# Reading an antibody interface on a PRC-barrel protein

This site on a PRC-barrel domain protein from Methanomicrobia poses a mixed chemical problem. Its strands and loops interleave greasy side chains with tyrosines, amides and lysines, so a binder must cover nonpolar surface while finding partners for the polar groups it buries.

Target: MRGIKEMREGRMFAQKLSYKEVLDSEGREMGVLYNIVVDAKTGILTELVIKPASELDTSGFKKENDYILIPFDAVKSVRDVIVLDSEKIKTRA

Starting antibody Fv: VH: QVQLVQSGAEVKKPGASVKVSCKASGYTITRYLTGWFRQAPGQGLEWIGDINLKFDLSNYNEIFKGKATMTADTSTNTAYMELSSLRSEDTAVYYCSRRTSDLTEVYWGQGTLVTVSS VL: DIQMTQRPDSLSASVGDRVTMSCKSSQSLYFLLFGRNELTWYQQKPGQPPKLLIYWASNRASGVPDRFSGSGSGTDFTFTISSLQPEDIATYYCQNVLFIPLTFGQGTKVEIK

The predicted pose of the binder on its target:
Amino acid sequence: MRGIKEMREGRMFAQKLSYKEVLDSEGREMGVLYNIVVDAKTGILTELVIKPASELDTSGFKKENDYILIPFDAVKSVRDVIVLDSEKIKTRA
Amino acid sequence: QVQLVQSGAEVKKPGASVKVSCKASGYTITRYLTGWFRQAPGQGLEWIGDINLKFDLSNYNEIFKGKATMTADTSTNTAYMELSSLRSEDTAVYYCSRRTSDLTEVYWGQGTLVTVSS
Amino acid sequence: DIQMTQRPDSLSASVGDRVTMSCKSSQSLYFLLFGRNELTWYQQKPGQPPKLLIYWASNRASGVPDRFSGSGSGTDFTFTISSLQPEDIATYYCQNVLFIPLTFGQGTKVEIK
């Protein structure tokens, strides 16, 4: 099984190997932070790469392999844990 | 108190495999990252990869994907790295290390010389 | 891959001298989300594993003497030994600890005249 598929040349990955737990706006467990996608040309953070919690239904998320990709602008706060804006974390069909 | 003891030197022929062990004491390997590095004779350091055993997350340097495999046995508190399809260019000292997730604390094993010669 | 370029490749100095060396990264290592430069300096003596000296560009690791310091931000970093001691003969490496692969510089070898 390949790792995270590189979507385009010009992506870099910041190594964050389960640095913080990730929750939705209601405090429910999403998973753990694996890495962060960074645009190599601009340095802009684009996506969180999250290993989802085993009970999380991932059908509504952008995915690569066993990981979910969450837009960086969904981050509400970064303290002991990362809290996401529940309105920004799912893709629309 | 924190100590990482690696397996002894190995001499291998091209095409063989080798499995380097790294026995940890003074800490539990699931609480820290285990990193793997190598250094060819007279050369600089190369990062092979890191593994977080608690969450089964790992990153590999792309040049080692398919060549190196990081594993562990938590019951013996021992990390392993296996190298396959050895070539003479793989001759190096291989190091394991214990690292915090933010990489502010790093302890190293003593190194394992792997020599690949025909 | 992030290229880490150290200068000089080697240097020779007298005991007591101030020694400086540089590390340049092909990409900024300042990680805005966490507000820090993710660059590490190691010392390696012959036949020994590396030893962590400086983390986050400027923070001394526990037990590291005050004569060792790091500075810089973004792409340009400096490592300084304020008063060179005989036991400081070693090769010093910087490492990118932000972007995969976590590349090292080629090293700066420090010798005593």
């Amino acid at each position: 099984m390949r790792g995270i598929k590189e979507m385009r040349e010009g992506r870099m990955f910041a190594q964050k190997l389960s640095y913080k737990e990730v929750l939705d706006s209601e405090g429910r467990e999403m998973g753990v932070l694996y890495n962060i996608v960074v645009d190599a040309k601009t340095g802009i953070l684009t996506e969180l790469v999250i290993k989802p919690a085993s009970e999380l239904d991932t059908s509504g998320f952008k995915k690569e392999n066993d990981y979910i990709l969450i837009p960086f602008d969904a981050v509400k706060s970064v303290r002991d844990v990362i809290v996401l804006d529940s309105e920004k974390i799912k893709t629309r069909a | 108190q924190v100590q990482l003891v690696q397996s002894g030197a190995e001499v291998k022929k091209p095409g063989a495999s080798v499995k380097v062990s790294c026995k940890a004491s003074g800490y539990t390997i699931t609480r820290y990252l285990t990193g793997w590095f190598r250094q060819a004779p007279g050369q600089g350091l190369e990062w092979i990869g890191d593994i977080n055993l608690k969450f089964d997350l790992s990153n590999y340097n792309e040049i080692f994907k398919g060549k190196a495999t990081m594993t562990a046995d938590t019951s013996t508190n021992t990390a392993y790295m296996e190298l396959s399809s050895l070539r003479s260019e793989d001759t190096a000292v291989y190091y394991c290390s214990r690292r915090t997730s933010d990489l502010t604390e790093v302890y190293w094993g003593q190194g394992t010389l792997v020599t690949v010669s025909s | 891959d992030i290229q880490m370029t150290q200068r000089p490749d080697s240097l020779s100095a007298s005991v007591g001298d101030r020694v400086t060396m540089s590390c340049k990264s092909s990409q900024s290592l300042y990680f805005l989300l966490f507000g820090r430069n993710e660059l590490t300096w190691y010392q390696q003596k012959p036949g020994q594993p590396p030893k962590l000296l400086i983390y986050w560009a400027s923070n001394r690791a526990s037990g590291v003497p005050d004569r060792f310091s790091g500075s810089g931000s973004g792409t340009d970093f400096t490592f300084t030994i304020s008063s060179l001691q005989p036991e400081d003969i070693a090769t010093y490496y910087c490492q990118n600890v932000l972007f995969i692969p976590l590349t090292f510089g080629q090293g700066t070898k420090v010798e005593i005249k």

Numbering runs sequentially along each chain. All structures and binding effects here come from computation, not experiment. Each design is compared with the parent, the best design so far.

## Heavy-chain L33F

Problem: Heavy-chain L33, in CDR-H1, has no stable target contact. Does L33F improve or worsen predicted binding?

Solution: It worsens it. F33 packs against target Y19, but the antibody docks differently, suggesting that the ring does not fit the original arrangement.

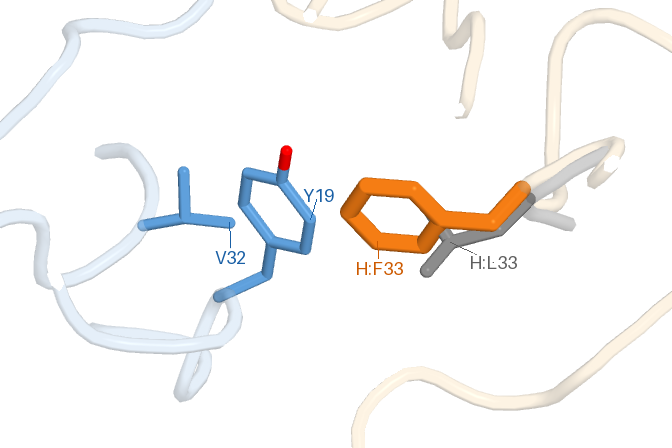
Heavy-chain L33F near target Y19 and V32, with the old binder overlaid on the new pose, the old side chain gray, the new orange and target residues blue. Only one of the repeated predictions is pictured each time, with dashes for its possible hydrogen bonds; the text counts only contacts that most of the models share.

## Heavy-chain F55Y + S58T

Problem: In CDR-H2, F55 touches target V32 and makes a backbone hydrogen bond to K51, while the S58 backbone bonds to target Y34. Is the antibody a worse predicted binder after F55Y + S58T?

Solution: Yes, it is worse. Those contacts survive and Y55 also reaches target Y19, so the contacts leave the loss unexplained.

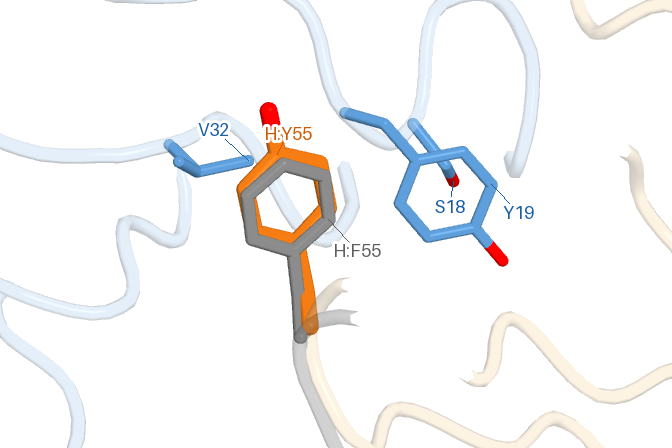
Heavy-chain F55Y with target S18, Y19 and V32.

## Heavy-chain F55N

Problem: F55 meets target V32 and K51. Is F55N worth pursuing for binding?

Solution: Not for binding; the prediction is about unchanged. N55 still touches V32, and it and heavy-chain N59 gain hydrogen bonds to target Y19. These may offset losing the ring and the K51 bond.

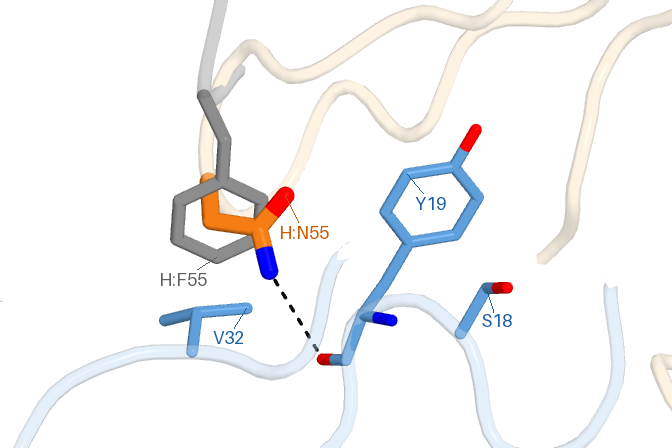
Heavy-chain F55N with target S18, Y19 and V32.

## Light-chain F99Y + L102I

Problem: In CDR-L3, F99 covers target M12, A14 and V38, and L102 grazes Q15. Describe the change in predicted affinity from F99Y + L102I.

Solution: Predicted affinity holds steady. Both replacements keep their contacts, probably because their shapes are similar, although light-chain Q27 loses its bond to the target A40 backbone.

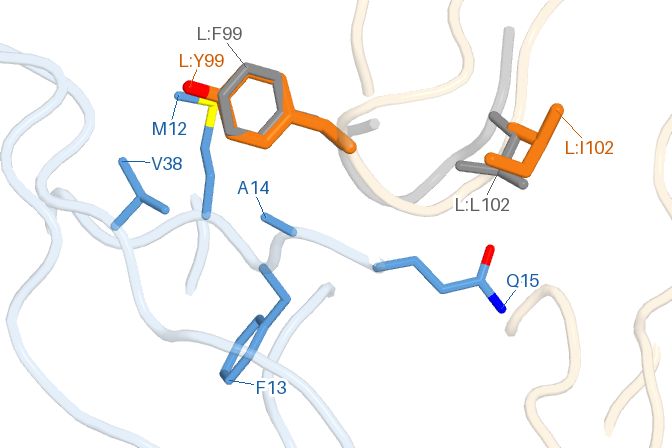
Light-chain F99Y + L102I with target M12, F13, A14, Q15 and V38.

## Heavy-chain F55Y + light-chain F99T

Problem: F55 contacts target V32 and K51, and F99 covers M12, A14 and V38. Assess whether F55Y + F99T damages binding.

Solution: It does; predicted binding suffers. T99 only brushes target A14 and Q15, and the pose shifts. Y55 bonds to target E29 and heavy-chain K54 gains salt bridges, but heavy-chain D50 and S58 lose their bonds to Q15 and Y34. Uncovering the nonpolar patch may be costly, though neither mutation is isolated.

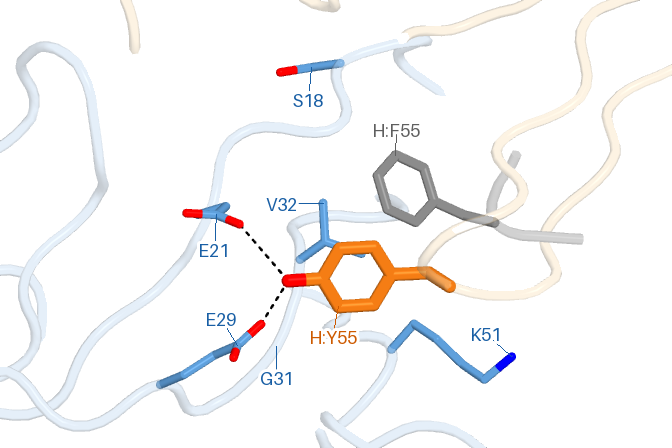
Heavy-chain F55Y with target E21, E29, G31, V32 and K51.

## Heavy-chain D50Y + L57H

Problem: In CDR-H2, D50 hydrogen-bonds to target Q15, and L57 rests against Y34, K51 and Y67. Does D50Y + L57H improve or worsen predicted binding?

Solution: It worsens it greatly, and no reliable pose emerges. Tyrosine may crowd Q15, or histidine may be too polar for the leucine's place.

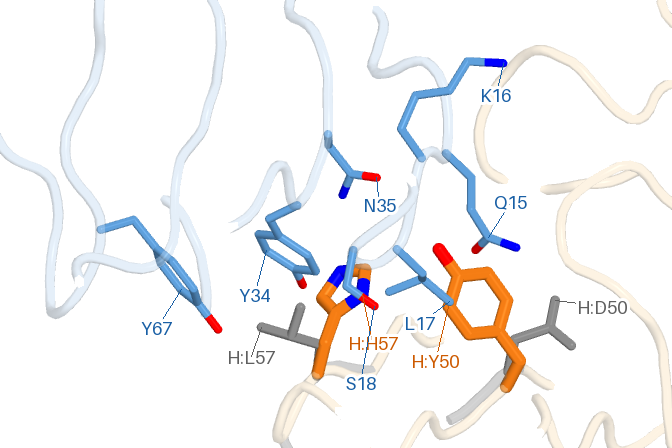
Heavy-chain D50Y + L57H overlaid on the parent's pose, with target Q15, Y34 and Y67.

## Heavy-chain L57M + light-chain F34L

Problem: L57 touches target Y34, K51 and Y67, while F34, in CDR-L1, touches V78. Is the antibody a worse predicted binder after L57M + F34L?

Solution: No, it is better, and this design becomes the parent. M57 spans target Y19, V32, Y34 and K51, and L34 meets L17. Flexible methionine may follow this surface more closely, but either mutation could supply the gain.

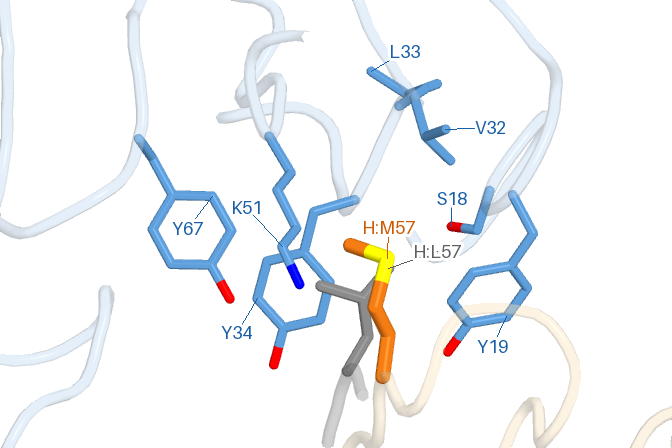
Heavy-chain L57M with target Y19, V32, Y34, K51 and Y67.

## Heavy-chain S58A + light-chain F31I

Problem: The S58 backbone bonds to target Y34, and F31, in CDR-L1, lies against K16 and L45. Is S58A + F31I worth pursuing for binding?

Solution: No, predicted binding is far worse, with no trustworthy pose. Alanine can still make a backbone bond, so suspicion falls on the lost ring, though this pair cannot settle it.

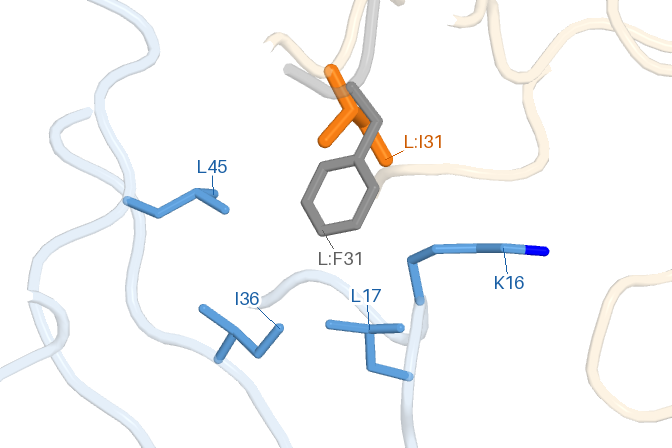
Light-chain F31I with target K16, L17, I36 and L45.

## Heavy-chain D56Y + L103Q

Problem: D56, in CDR-H2, has no lasting target contact, and L103, in CDR-H3, grazes target K16. Describe the change in predicted affinity from D56Y + L103Q.

Solution: Predicted affinity rises, and both mutations join the parent. Neither residue gains a contact, but heavy-chain R99 now hydrogen-bonds to target Q15. The benefit may be indirect, through loop positioning.

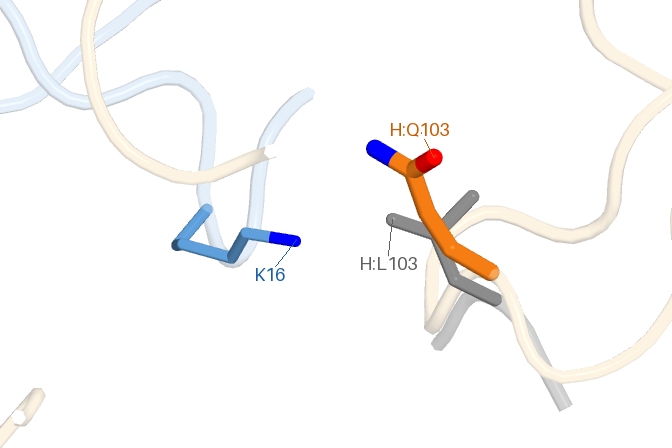
Heavy-chain L103Q with target K16.

## Heavy-chain L33R + light-chain L98P

Problem: L33 now touches target Y19. L98, in CDR-L3, packs against target K16 and pairs backbone to backbone with Q15. Assess whether L33R + L98P damages binding.

Solution: It does; predicted binding suffers badly, and the pose is uncertain. Proline could distort the backbone pairing, while arginine brings bulk and charge to a nonpolar contact.

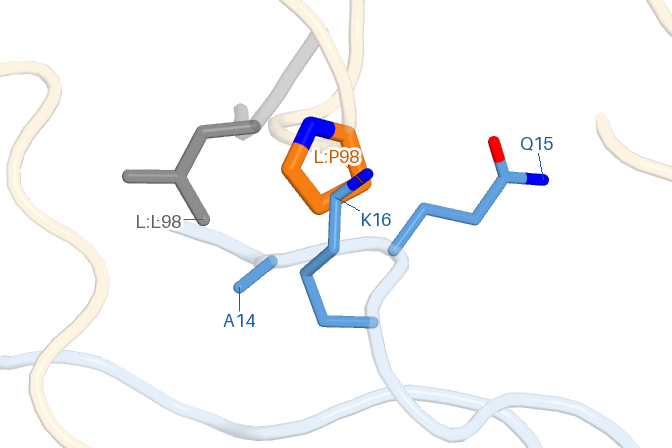
Light-chain L98P overlaid on the parent's pose, with target A14, Q15 and K16.

## Heavy-chain L33V

Problem: L33 rests on target Y19. Does L33V improve or worsen predicted binding?

Solution: It worsens it, although V33 still touches Y19. Since the larger phenylalanine also lost ground, this position seems to favor leucine's size and shape.

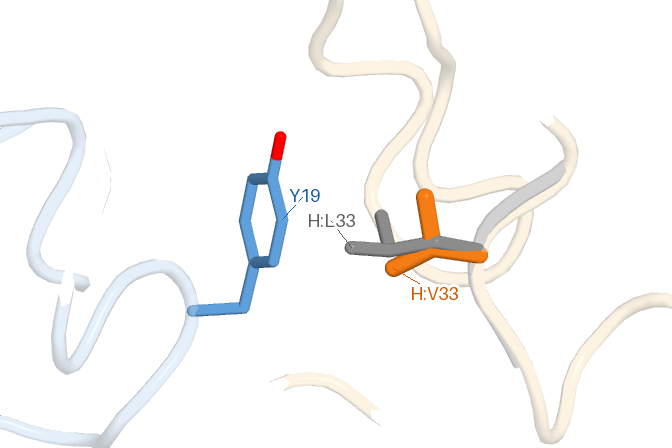
Heavy-chain L33V with target Y19.

## Light-chain I100T

Problem: I100, in CDR-L3, pairs with the target F13 backbone and touches Q15. Is the antibody a worse predicted binder after I100T?

Solution: No, it is about the same. T100 keeps these interactions, likely because it is similarly branched and the bond uses backbone atoms. Heavy-chain R99 loses its bond to target Q15, while heavy-chain D50 gains one to Y19.

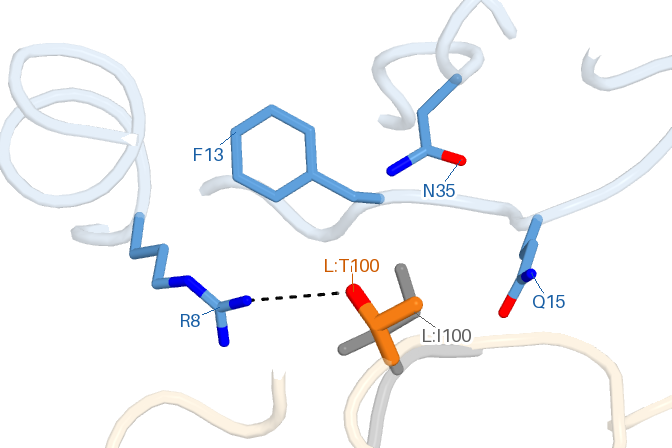
Light-chain I100T with target R8, F13, Q15 and N35.

## Heavy-chain L33A + light-chain F99Q

Problem: L33 touches target Y19, and F99 covers M12, A14 and V38. Is L33A + F99Q worth pursuing for binding?

Solution: No, predicted binding is much worse, and no dependable pose is found. Both mutations remove hydrophobic bulk, so either or both could be responsible.

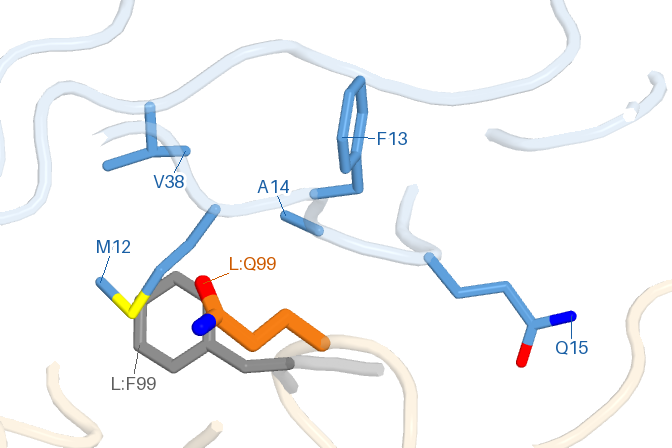
Light-chain F99Q overlaid on the parent's pose, with target M12, A14 and V38.

## Light-chain F31I

Problem: F31 lies against target K16 and L45. Describe the change in predicted affinity from F31I alone.

Solution: Predicted affinity falls sharply. I31 keeps L45 but loses K16, and hydrogen bonds gained elsewhere do not compensate. A flat ring probably covers the lysine's long side chain better. This mutation could by itself account for the earlier result with heavy-chain S58A.

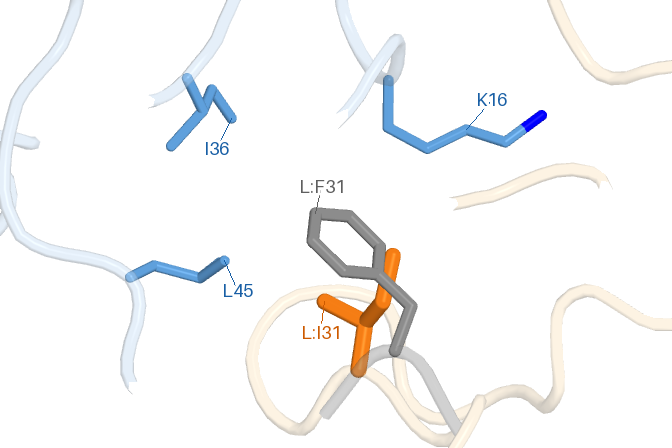
Light-chain F31I with target K16, I36 and L45.

## Light-chain L98Y

Problem: L98 touches target K16 and pairs with the Q15 backbone. Assess whether L98Y damages binding.

Solution: It doesn't; predicted binding improves, and this design becomes the parent. Y98 preserves those interactions and also reaches target A14, although light-chain L34 leaves L17. The broader ring likely covers more surface without disturbing the backbone.

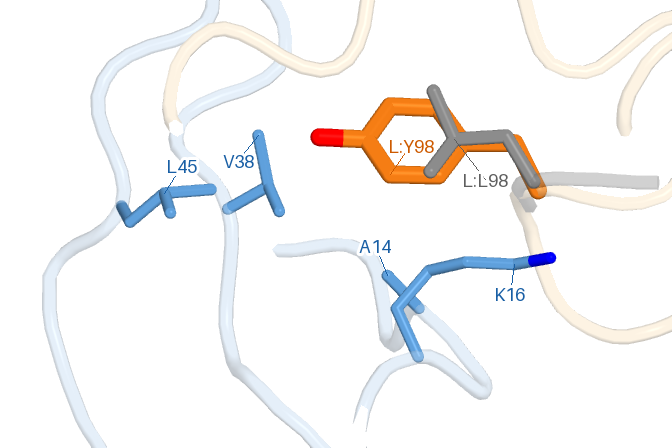
Light-chain L98Y with target A14, K16, V38 and L45.

## Light-chain L32N

Problem: L32, in CDR-L1, touches target G43 and I44. Does L32N improve or worsen predicted binding?

Solution: Neither; it looks neutral. N32 makes no persistent contact, suggesting that packing on this target loop contributes little.

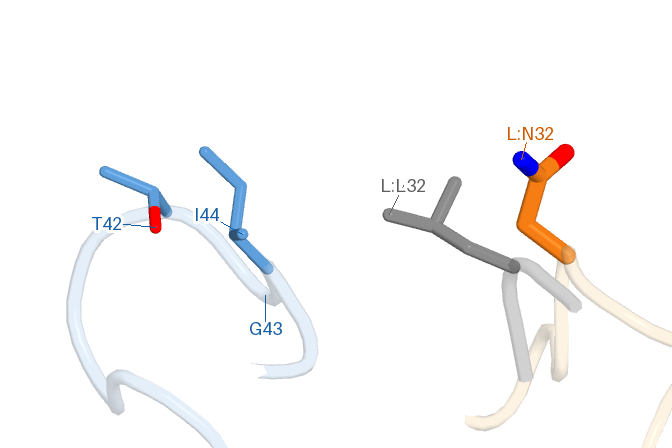
Light-chain L32N with target T42, G43 and I44.

## Heavy-chain S58V + light-chain E38W

Problem: The S58 backbone bonds to target Y34, and E38, in CDR-L1, packs against K16 and forms a salt bridge with it. Is the antibody a worse predicted binder after S58V + E38W?

Solution: Yes, far worse. V58 keeps its bond and W38 still touches K16, but the salt bridge disappears and light-chain F99 loses target A14. Leaving the lysine without its acidic partner is a plausible cause, though valine may contribute.

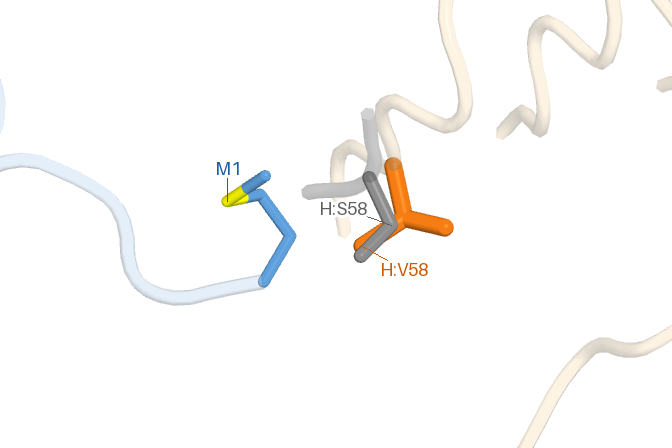
Heavy-chain S58V with target M1.

## What this target wants

The best design carries heavy-chain D56Y + L57M + L103Q and light-chain F34L + L98Y. It is predicted to bind far better than the starting antibody, with a confidently modelled interface.

Final design: VH: QVQLVQSGAEVKKPGASVKVSCKASGYTITRYLTGWFRQAPGQGLEWIGDINLKFYMSNYNEIFKGKATMTADTSTNTAYMELSSLRSEDTAVYYCSRRTSDQTEVYWGQGTLVTVSS VL: DIQMTQRPDSLSASVGDRVTMSCKSSQSLYFLLLGRNELTWYQQKPGQPPKLLIYWASNRASGVPDRFSGSGSGTDFTFTISSLQPEDIATYYCQNVYFIPLTFGQGTKVEIK

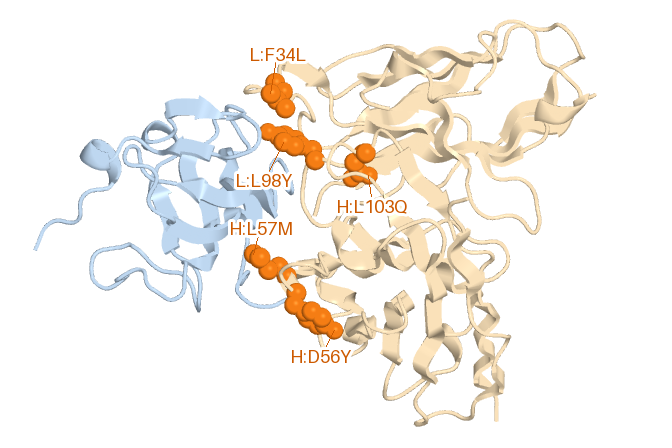
The final complex, with the target pale blue, the binder pale orange and side chains that differ from the start as orange spheres.

Around target K16, the predictions favor aromatic rings at light-chain 31 and 98, with glutamate retained at 38. Light-chain 99 appears to need a ring, phenylalanine or tyrosine, over target M12, A14 and V38. The backbones of light-chain 98 and 100 pair with target Q15 and F13, and heavy-chain D50 and R99 supply further hydrogen bonds to Q15.

Along target Y19, V32 and Y34, the predictions favor leucine at heavy-chain 33 and, on paired evidence, methionine at 57, with S58 and N59 bonding to Y34. Heavy-chain 55 tolerates asparagine, as does light-chain 32, and light-chain 100 accepts threonine.

The clearest changes to avoid are isoleucine at light-chain 31 and phenylalanine or valine at heavy-chain 33. Paired mutations also caution against proline at light-chain 98, polar non-aromatic residues at light-chain 99, and replacing light-chain E38 or heavy-chain D50 with a bulky ring.